The target is a glutaredoxin family protein from Gracilibacillus thailandensis.

Target sequence: MKGENVMKQVILYSSDHCIFCVKMKEWLKQNQISYIDKNLKKREYSQELKQYNAVGIPFILIIDNKTNDKKIVQGFQPDLVKKYLND

Starting minibinder: GEDEDLILPLGGNPDDAGISDEEIRAIIREYRLTERSARRYFRRVMNNPGISSPRQRRAARRQHRRLLRLIRQ

Backbone model:
Amino acid sequence: MKGENVMKQVILYSSDHCIFCVKMKEWLKQNQISYIDKNLKKREYSQELKQYNAVGIPFILIIDNKTNDKKIVQGFQPDLVKKYLND
Amino acid sequence: GEDEDLILPLGGNPDDAGISDEEIRAIIREYRLTERSARRYFRRVMNNPGISSPRQRRAARRQHRRLLRLIRQ
Repeated sequence: MKGENVMKQVILYSSDHCIFCVKMKEWLKQNQISYIDKNLKKREYSQELKQYNAVGIPFILIIDNKTNDKKIVQGFQPDLVKKYLND
Repeated sequence: GEDEDLILPLGGNPDDAGISDEEIRAIIREYRLTERSARRYFRRVMNNPGISSPRQRRAARRQHRRLLRLIRQ
């Protein structure tokens, strides 16, 4: 039950040959932040990013599970990710 | 790539000093970036509502200039 009742959901959009995606994944792991990896090789995920008008990866979507508020972090910005997770 | 709606692995935050010129050159080769496609990408960046602060816009301009410089080499 404890791991299933997370306050925030983290979704990372990434690709295989993306140095900043590697750095973001390393940072998330080092900070013990669970996330769902959506690799853009799947067309569904690239279409999702286009709906957000994304221009780059890594792209992080943070969803507050209580309010359904969504915060977007465009690019490798770990301080902003940490800020949104603590809000 | 030659896709008009490029989503580039450039971090999206050009102030990130963690990327080298050689890594950007690899991106240029992989995505087959040209001056024209870089300009199209830059226009999309500057029109993106998620890149709206003066700090983010200044950083985007620096990234664009860096990208053009490396394409021209």

All structures and binding changes described here were predicted by computer, not observed in experiments.

The first design carried the edit L6F, and its predicted effect was negative. Leu6, in a binder loop, had only grazed target Val55. With phenylalanine there, no reliable complex could be modelled, and so slight an original contact did not explain the loss. The starting design remained the parent sequence.

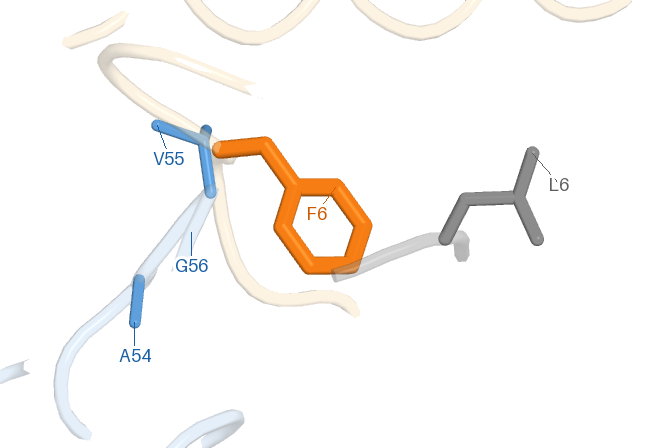
L6F laid onto the earlier pose near target Ala54, Val55 and Gly56, with the old side chain gray, the new one orange and target residues blue. These views use one predicted model apiece and draw its polar contacts as dashes; the text counts only contacts that most of the models share.

L8F/V45E was expected to reduce affinity. The binder's Leu8 had formed backbone hydrogen bonds with target Val55 and Ile57, while Val45, in its second helix, rested against that same valine. A charge beside this nonpolar side chain may have been costly, but the pose was uncertain and neither edit was tested alone. Both were dropped.

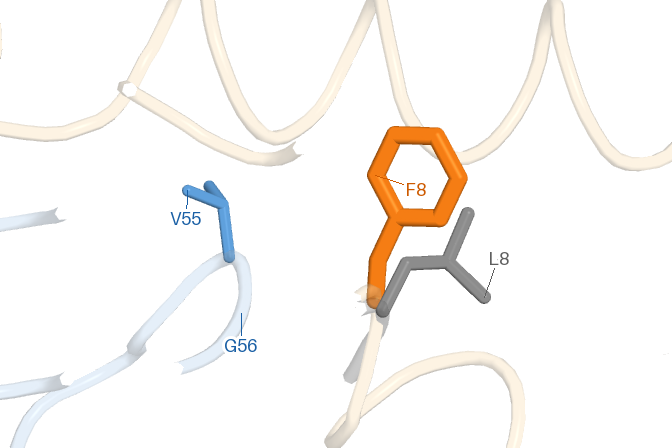
L8F beside target Val55 and Gly56.

For L10F/Y41F, the predicted effect was negative, and the parent sequence stood. The binder's loop residue Leu10 had brushed target Phe20 and Ile57. Its Tyr41, in the second helix, had packed against target Val55 and hydrogen-bonded to that residue's backbone. Phenylalanine lacks the hydroxyl for this bond, a possible cause, though there was no dependable pose to check.

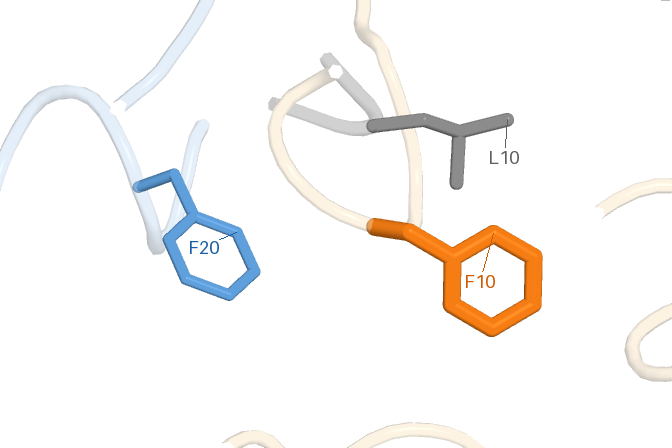
L10F beside target Phe20.

G12F/I19A was expected to enhance affinity. In the binder loop, Gly12 had scarcely reached target Gln74 and Gly75, whereas Phe12 lay against Gly75, whose lack of a side chain leaves backbone accessible. Binder Ala19 touched target Phe20, as the isoleucine had. The binder also gained packing from Ile7 to target Ala54 and from Gln56 to target Gln77, plus a hydrogen bond from Asn48 to target Gln74. The broader contact probably helped, and both edits entered the parent sequence.

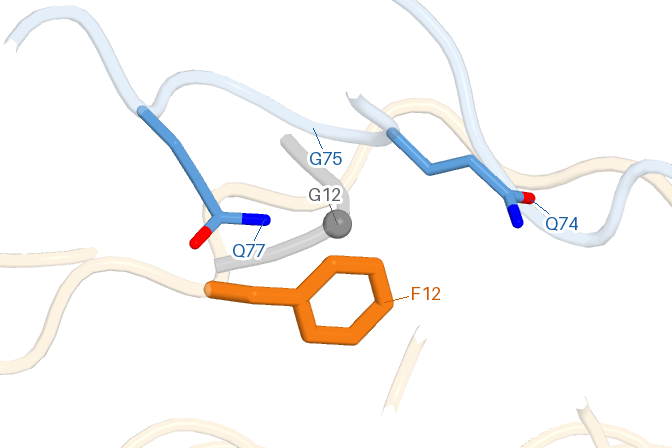
G12F near target Gln74, Gly75 and Gln77, with the old binder laid onto the new pose.

The predicted effect of I7M/Y41V was strongly negative, and it was discarded. The binder's loop residue Ile7 had nestled against target Leu49, Ala54, Val55 and Gly56, a largely nonpolar patch. Methionine is more flexible, and valine has neither the reach nor the hydroxyl of binder Tyr41. Either edit could have loosened the hold around target Val55, but the binder could not be placed with confidence.

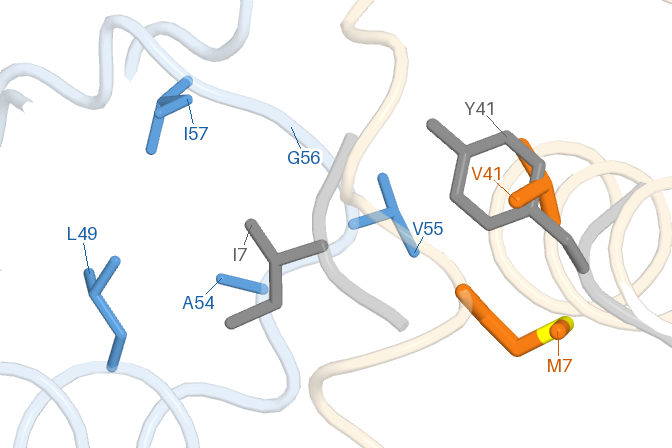
I7M/Y41V laid onto the earlier pose near target Leu49, Ala54, Val55, Gly56 and Ile57.

A19I/Q63Y had a positive predicted effect and became the parent sequence. The restored isoleucine in the binder loop reached the target's own Ile19 as well as its Phe20, plausibly covering this hydrophobic helix surface better than alanine. Neither glutamine nor tyrosine at position 63, in the binder's third helix, made lasting contact. Binder Leu10 gained packing on target Gly56 and a backbone hydrogen bond with target Phe76, and binder Phe12 reached target Gln77, although binder Pro9 left target Ile57.

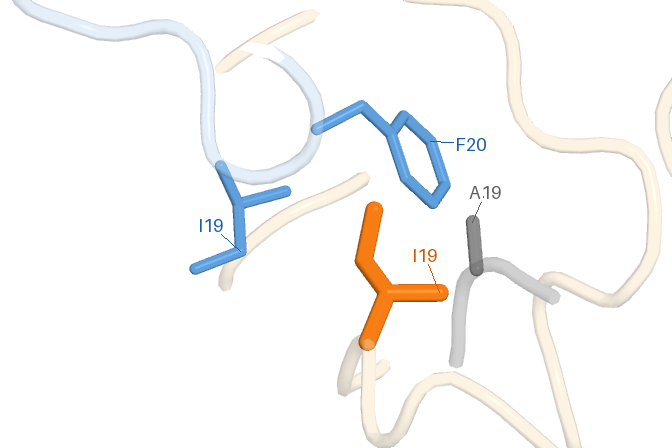
A19I beside target Ile19 and Phe20.

L8V/V45I was expected to reduce affinity sharply and was not kept. Binder Val8 retained the backbone bond to target Ile57 but not the one to Val55. Binder Ile45 still packed on target Val55, yet that residue lost its packing with binder Ile7 and Asn48 and its hydrogen bond from binder Tyr41. These conservative edits apparently disturbed a whole network.

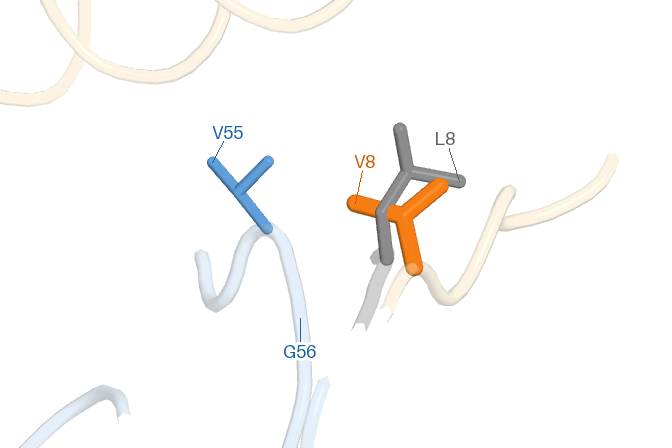
L8V beside target Val55 and Gly56.

With F12L/V45M, the predicted effect was positive. Binder Leu12 gave up the ring's packing on target Gly75, stayed against Gln77 and formed a backbone hydrogen bond with target Phe76, as did binder Asn13. Binder Met45 only skimmed target Val55, where valine had packed. Better backbone pairing may have outweighed the lost packing, though neither edit could be credited alone. Both were carried forward.

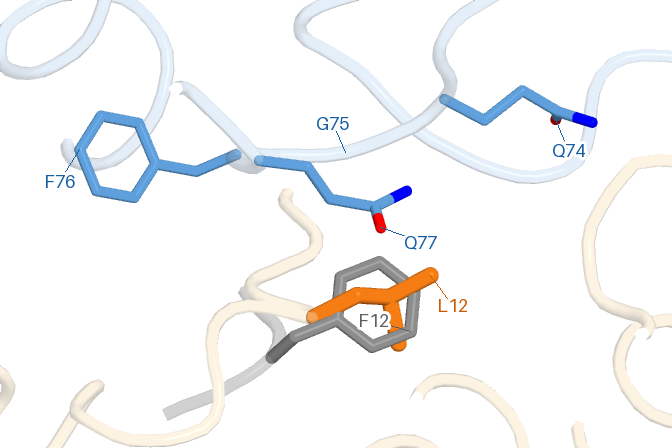
F12L beside target Gln74, Gly75, Phe76 and Gln77.

L6R/Y41M was expected to reduce affinity, leaving the parent sequence unchanged. Binder Arg6 remained peripheral, like the leucine, while Met41 lost the tyrosine's hydrogen bond and most of its contact with target Val55. Despite new packing elsewhere, backbone bonds from binder Leu8 to target Val55 and from binder Leu10 to target Phe76 disappeared. The tyrosine may therefore have helped seat the loop.

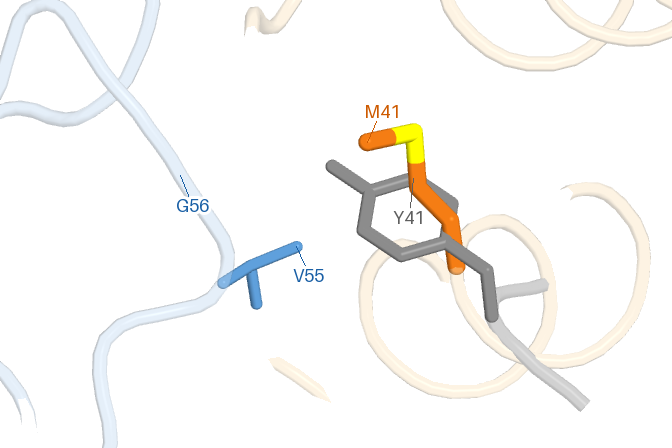
Y41M beside target Val55 and Gly56.

A strongly negative effect was predicted for L6M/N48F, which was set aside. Binder position 6 again made little contact. Asn48, in a binder loop, had hydrogen-bonded to target Gln74 and the Asn53 backbone while touching Val55. Phenylalanine packed on target Asn53, Ile72 and Gln74 but could not replace those bonds, and binder Leu12 and Tyr41 lost theirs too. This site seemed to suit a small polar amide better than a ring.

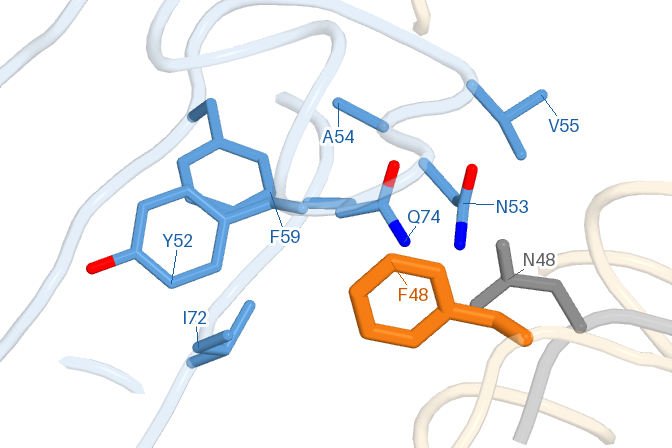
N48F among target Asn53, Val55, Ile72, Gln74 and their neighbors.

L8I/R44V was expected to reduce affinity greatly, and neither edit was retained. Binder Ile8 preserved the leucine's backbone bonds. Arg44, in the binder's second helix, had hydrogen-bonded to the backbone of target Ala54 and lain against Val55, which the short valine hardly reached. Binder Tyr41 also let go of target Val55, and binder Leu12 lost its bond to target Phe76. Removing the long, polar arginine plausibly contributed.

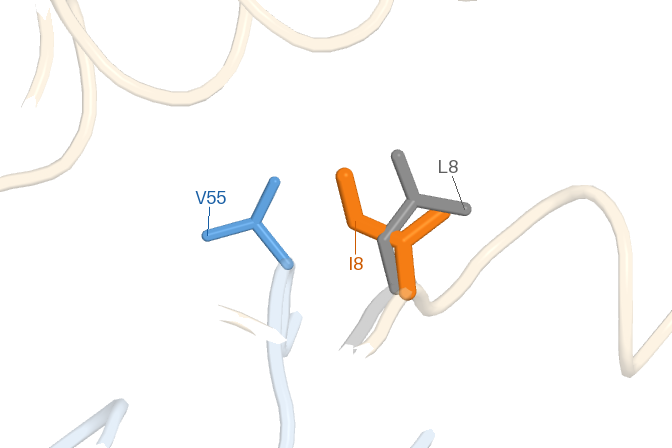
L8I beside target Val55.

The single edit Q56L had a negative predicted effect. Gln56, in the binder's third helix, had both packed against and hydrogen-bonded to target Gln77. Leucine made only faint contact, and a salt bridge between binder Arg55 and target Asp79 vanished as well. This polar part of the target appeared to prefer a polar partner, and the glutamine stayed.

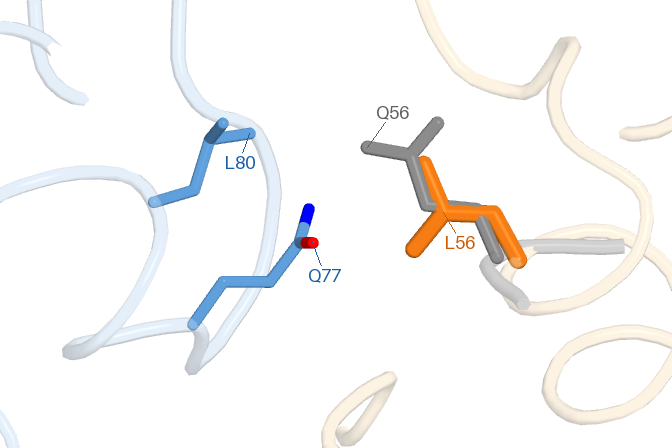
Q56L beside target Gln77 and Leu80.

For L8Y/P9L, the predicted effect was strongly negative, so the parent sequence was kept. Binder Pro9 had sat against target Cys18, next to the backbone bonds made by binder Leu8. Proline restricts backbone motion, so replacing it may have unsettled the loop, as might the bulky tyrosine. No trustworthy pose emerged to distinguish these possibilities.

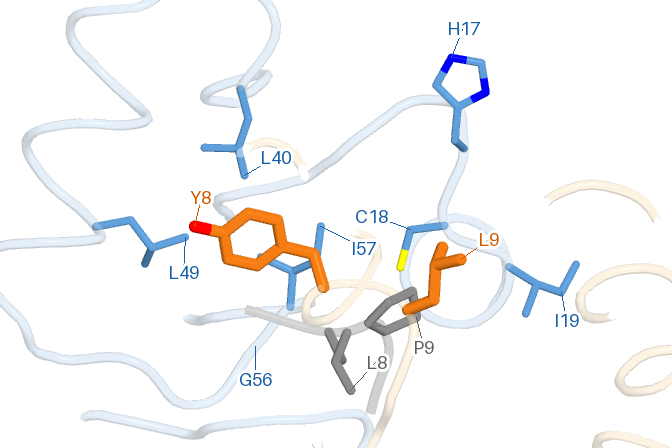
L8Y/P9L near target Cys18, Gly56, Ile57 and surrounding residues.

P9V/G11W was expected to reduce affinity severely and was also dropped. It removed the proline that met target Cys18 and replaced binder Gly11, which had lightly touched target Phe20 and Phe76. Glycine permits tight turns and close approaches that tryptophan may have blocked, although the modelled complex was too uncertain to show this.

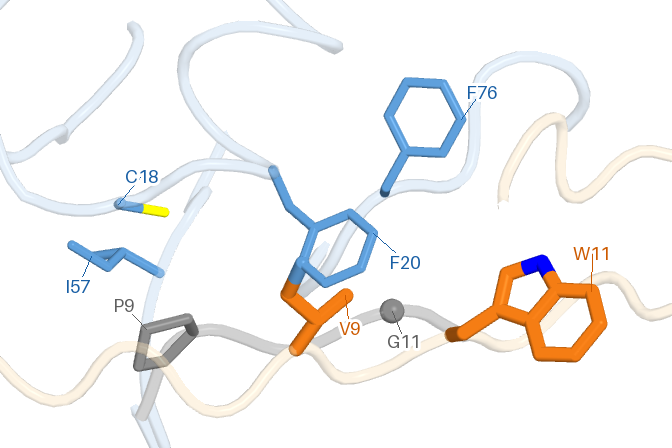
P9V/G11W near target Cys18, Phe20, Ile57 and Phe76.

L8F/L10M had a large negative predicted effect and was not adopted. Both loop positions kept their backbone bonds, and binder Met10 added target Val55 and Gln74 to the leucine's packing on Gly56 and Gly75. However, target Val55 lost its packing with binder Ile7 and its bond from binder Tyr41, and target Phe76 lost its bond with binder Leu12. Extra local contact seemingly came at the expense of neighboring interactions.

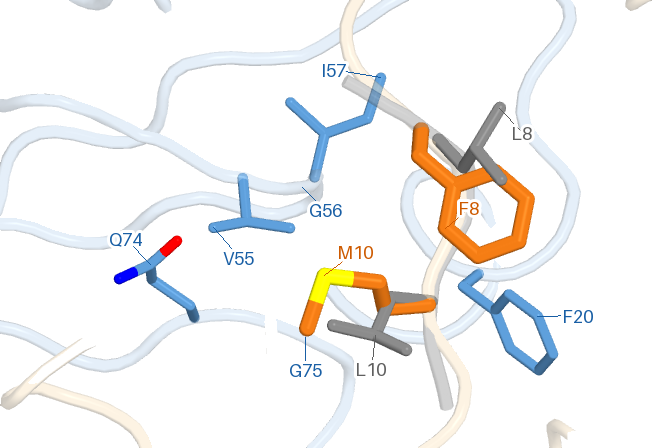
L8F/L10M near target Val55, Gly56, Ile57, Gln74 and Gly75.

E23D was expected to enhance affinity and joined the parent sequence. Glu23, in the binder's first helix, had barely met target Ile19, whereas aspartate packed against it. With the charge unchanged, the shorter, less flexible side chain may simply have fitted better.

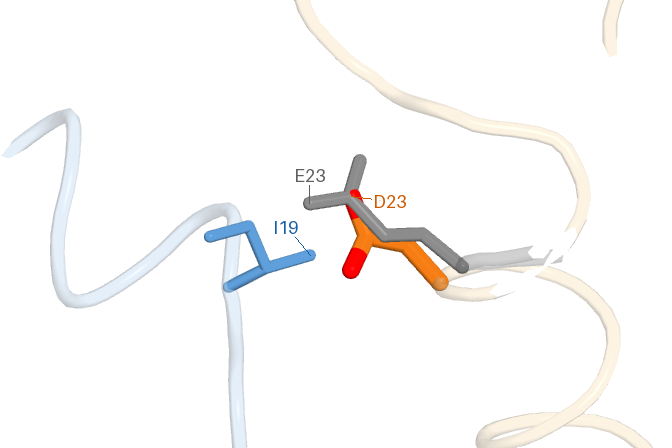
E23D beside target Ile19.

That design was the best overall, with predicted binding far better than at the start. It carried G12L/E23D/V45M/Q63Y, position 19 having returned to isoleucine.

Final sequence: GEDEDLILPLGLNPDDAGISDEDIRAIIREYRLTERSARRYFRRMMNNPGISSPRQRRAARRYHRRLLRLIRQ

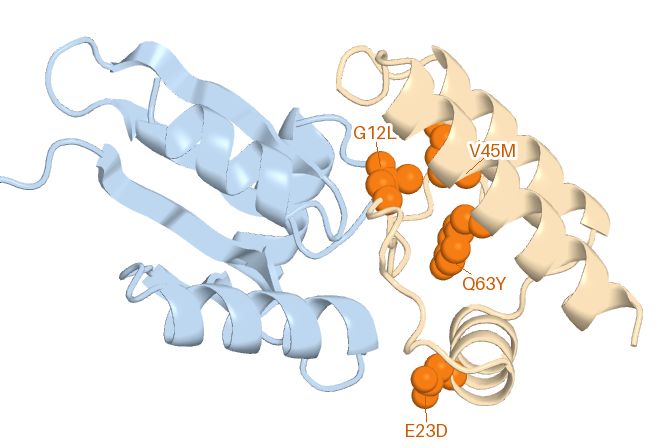
The final complex, with the target pale blue, the binder pale orange and side chains that differ from the start as orange spheres.

The predictions favored a binder loop that paired its backbone with the target's: Leu8 with target Val55 and Ile57, Leu10 with target Ile57 and Phe76, and Leu12 and Asn13 with target Phe76. Moderately sized nonpolar side chains suited this loop, including Ile7 on the patch around target Leu49 and Pro9 on target Cys18. Around target Val55, the preference was for side chains able both to pack and to hydrogen-bond to backbone, namely binder Tyr41, Arg44 and Asn48.

On the target helix bearing Ile19, Phe20 and Lys23, the best model placed the binder's hydrophobic Ile19 and short Asp23. Binder Tyr63 by then touched target Phe20, and binder Asp16 formed a salt bridge with target Lys23. Opposite target Gln77, the amide of binder Gln56 was preferred to leucine.

The predictions disfavored designs with aromatic or beta-branched residues at binder position 8, replacements for Ile7, Pro9 or Leu10, or bulky rings at positions 6 and 11, though most of these edits came in pairs. They consistently went against trading the hydrogen-bonding side chains at binder positions 41, 44, 48 and 56 for purely hydrophobic ones.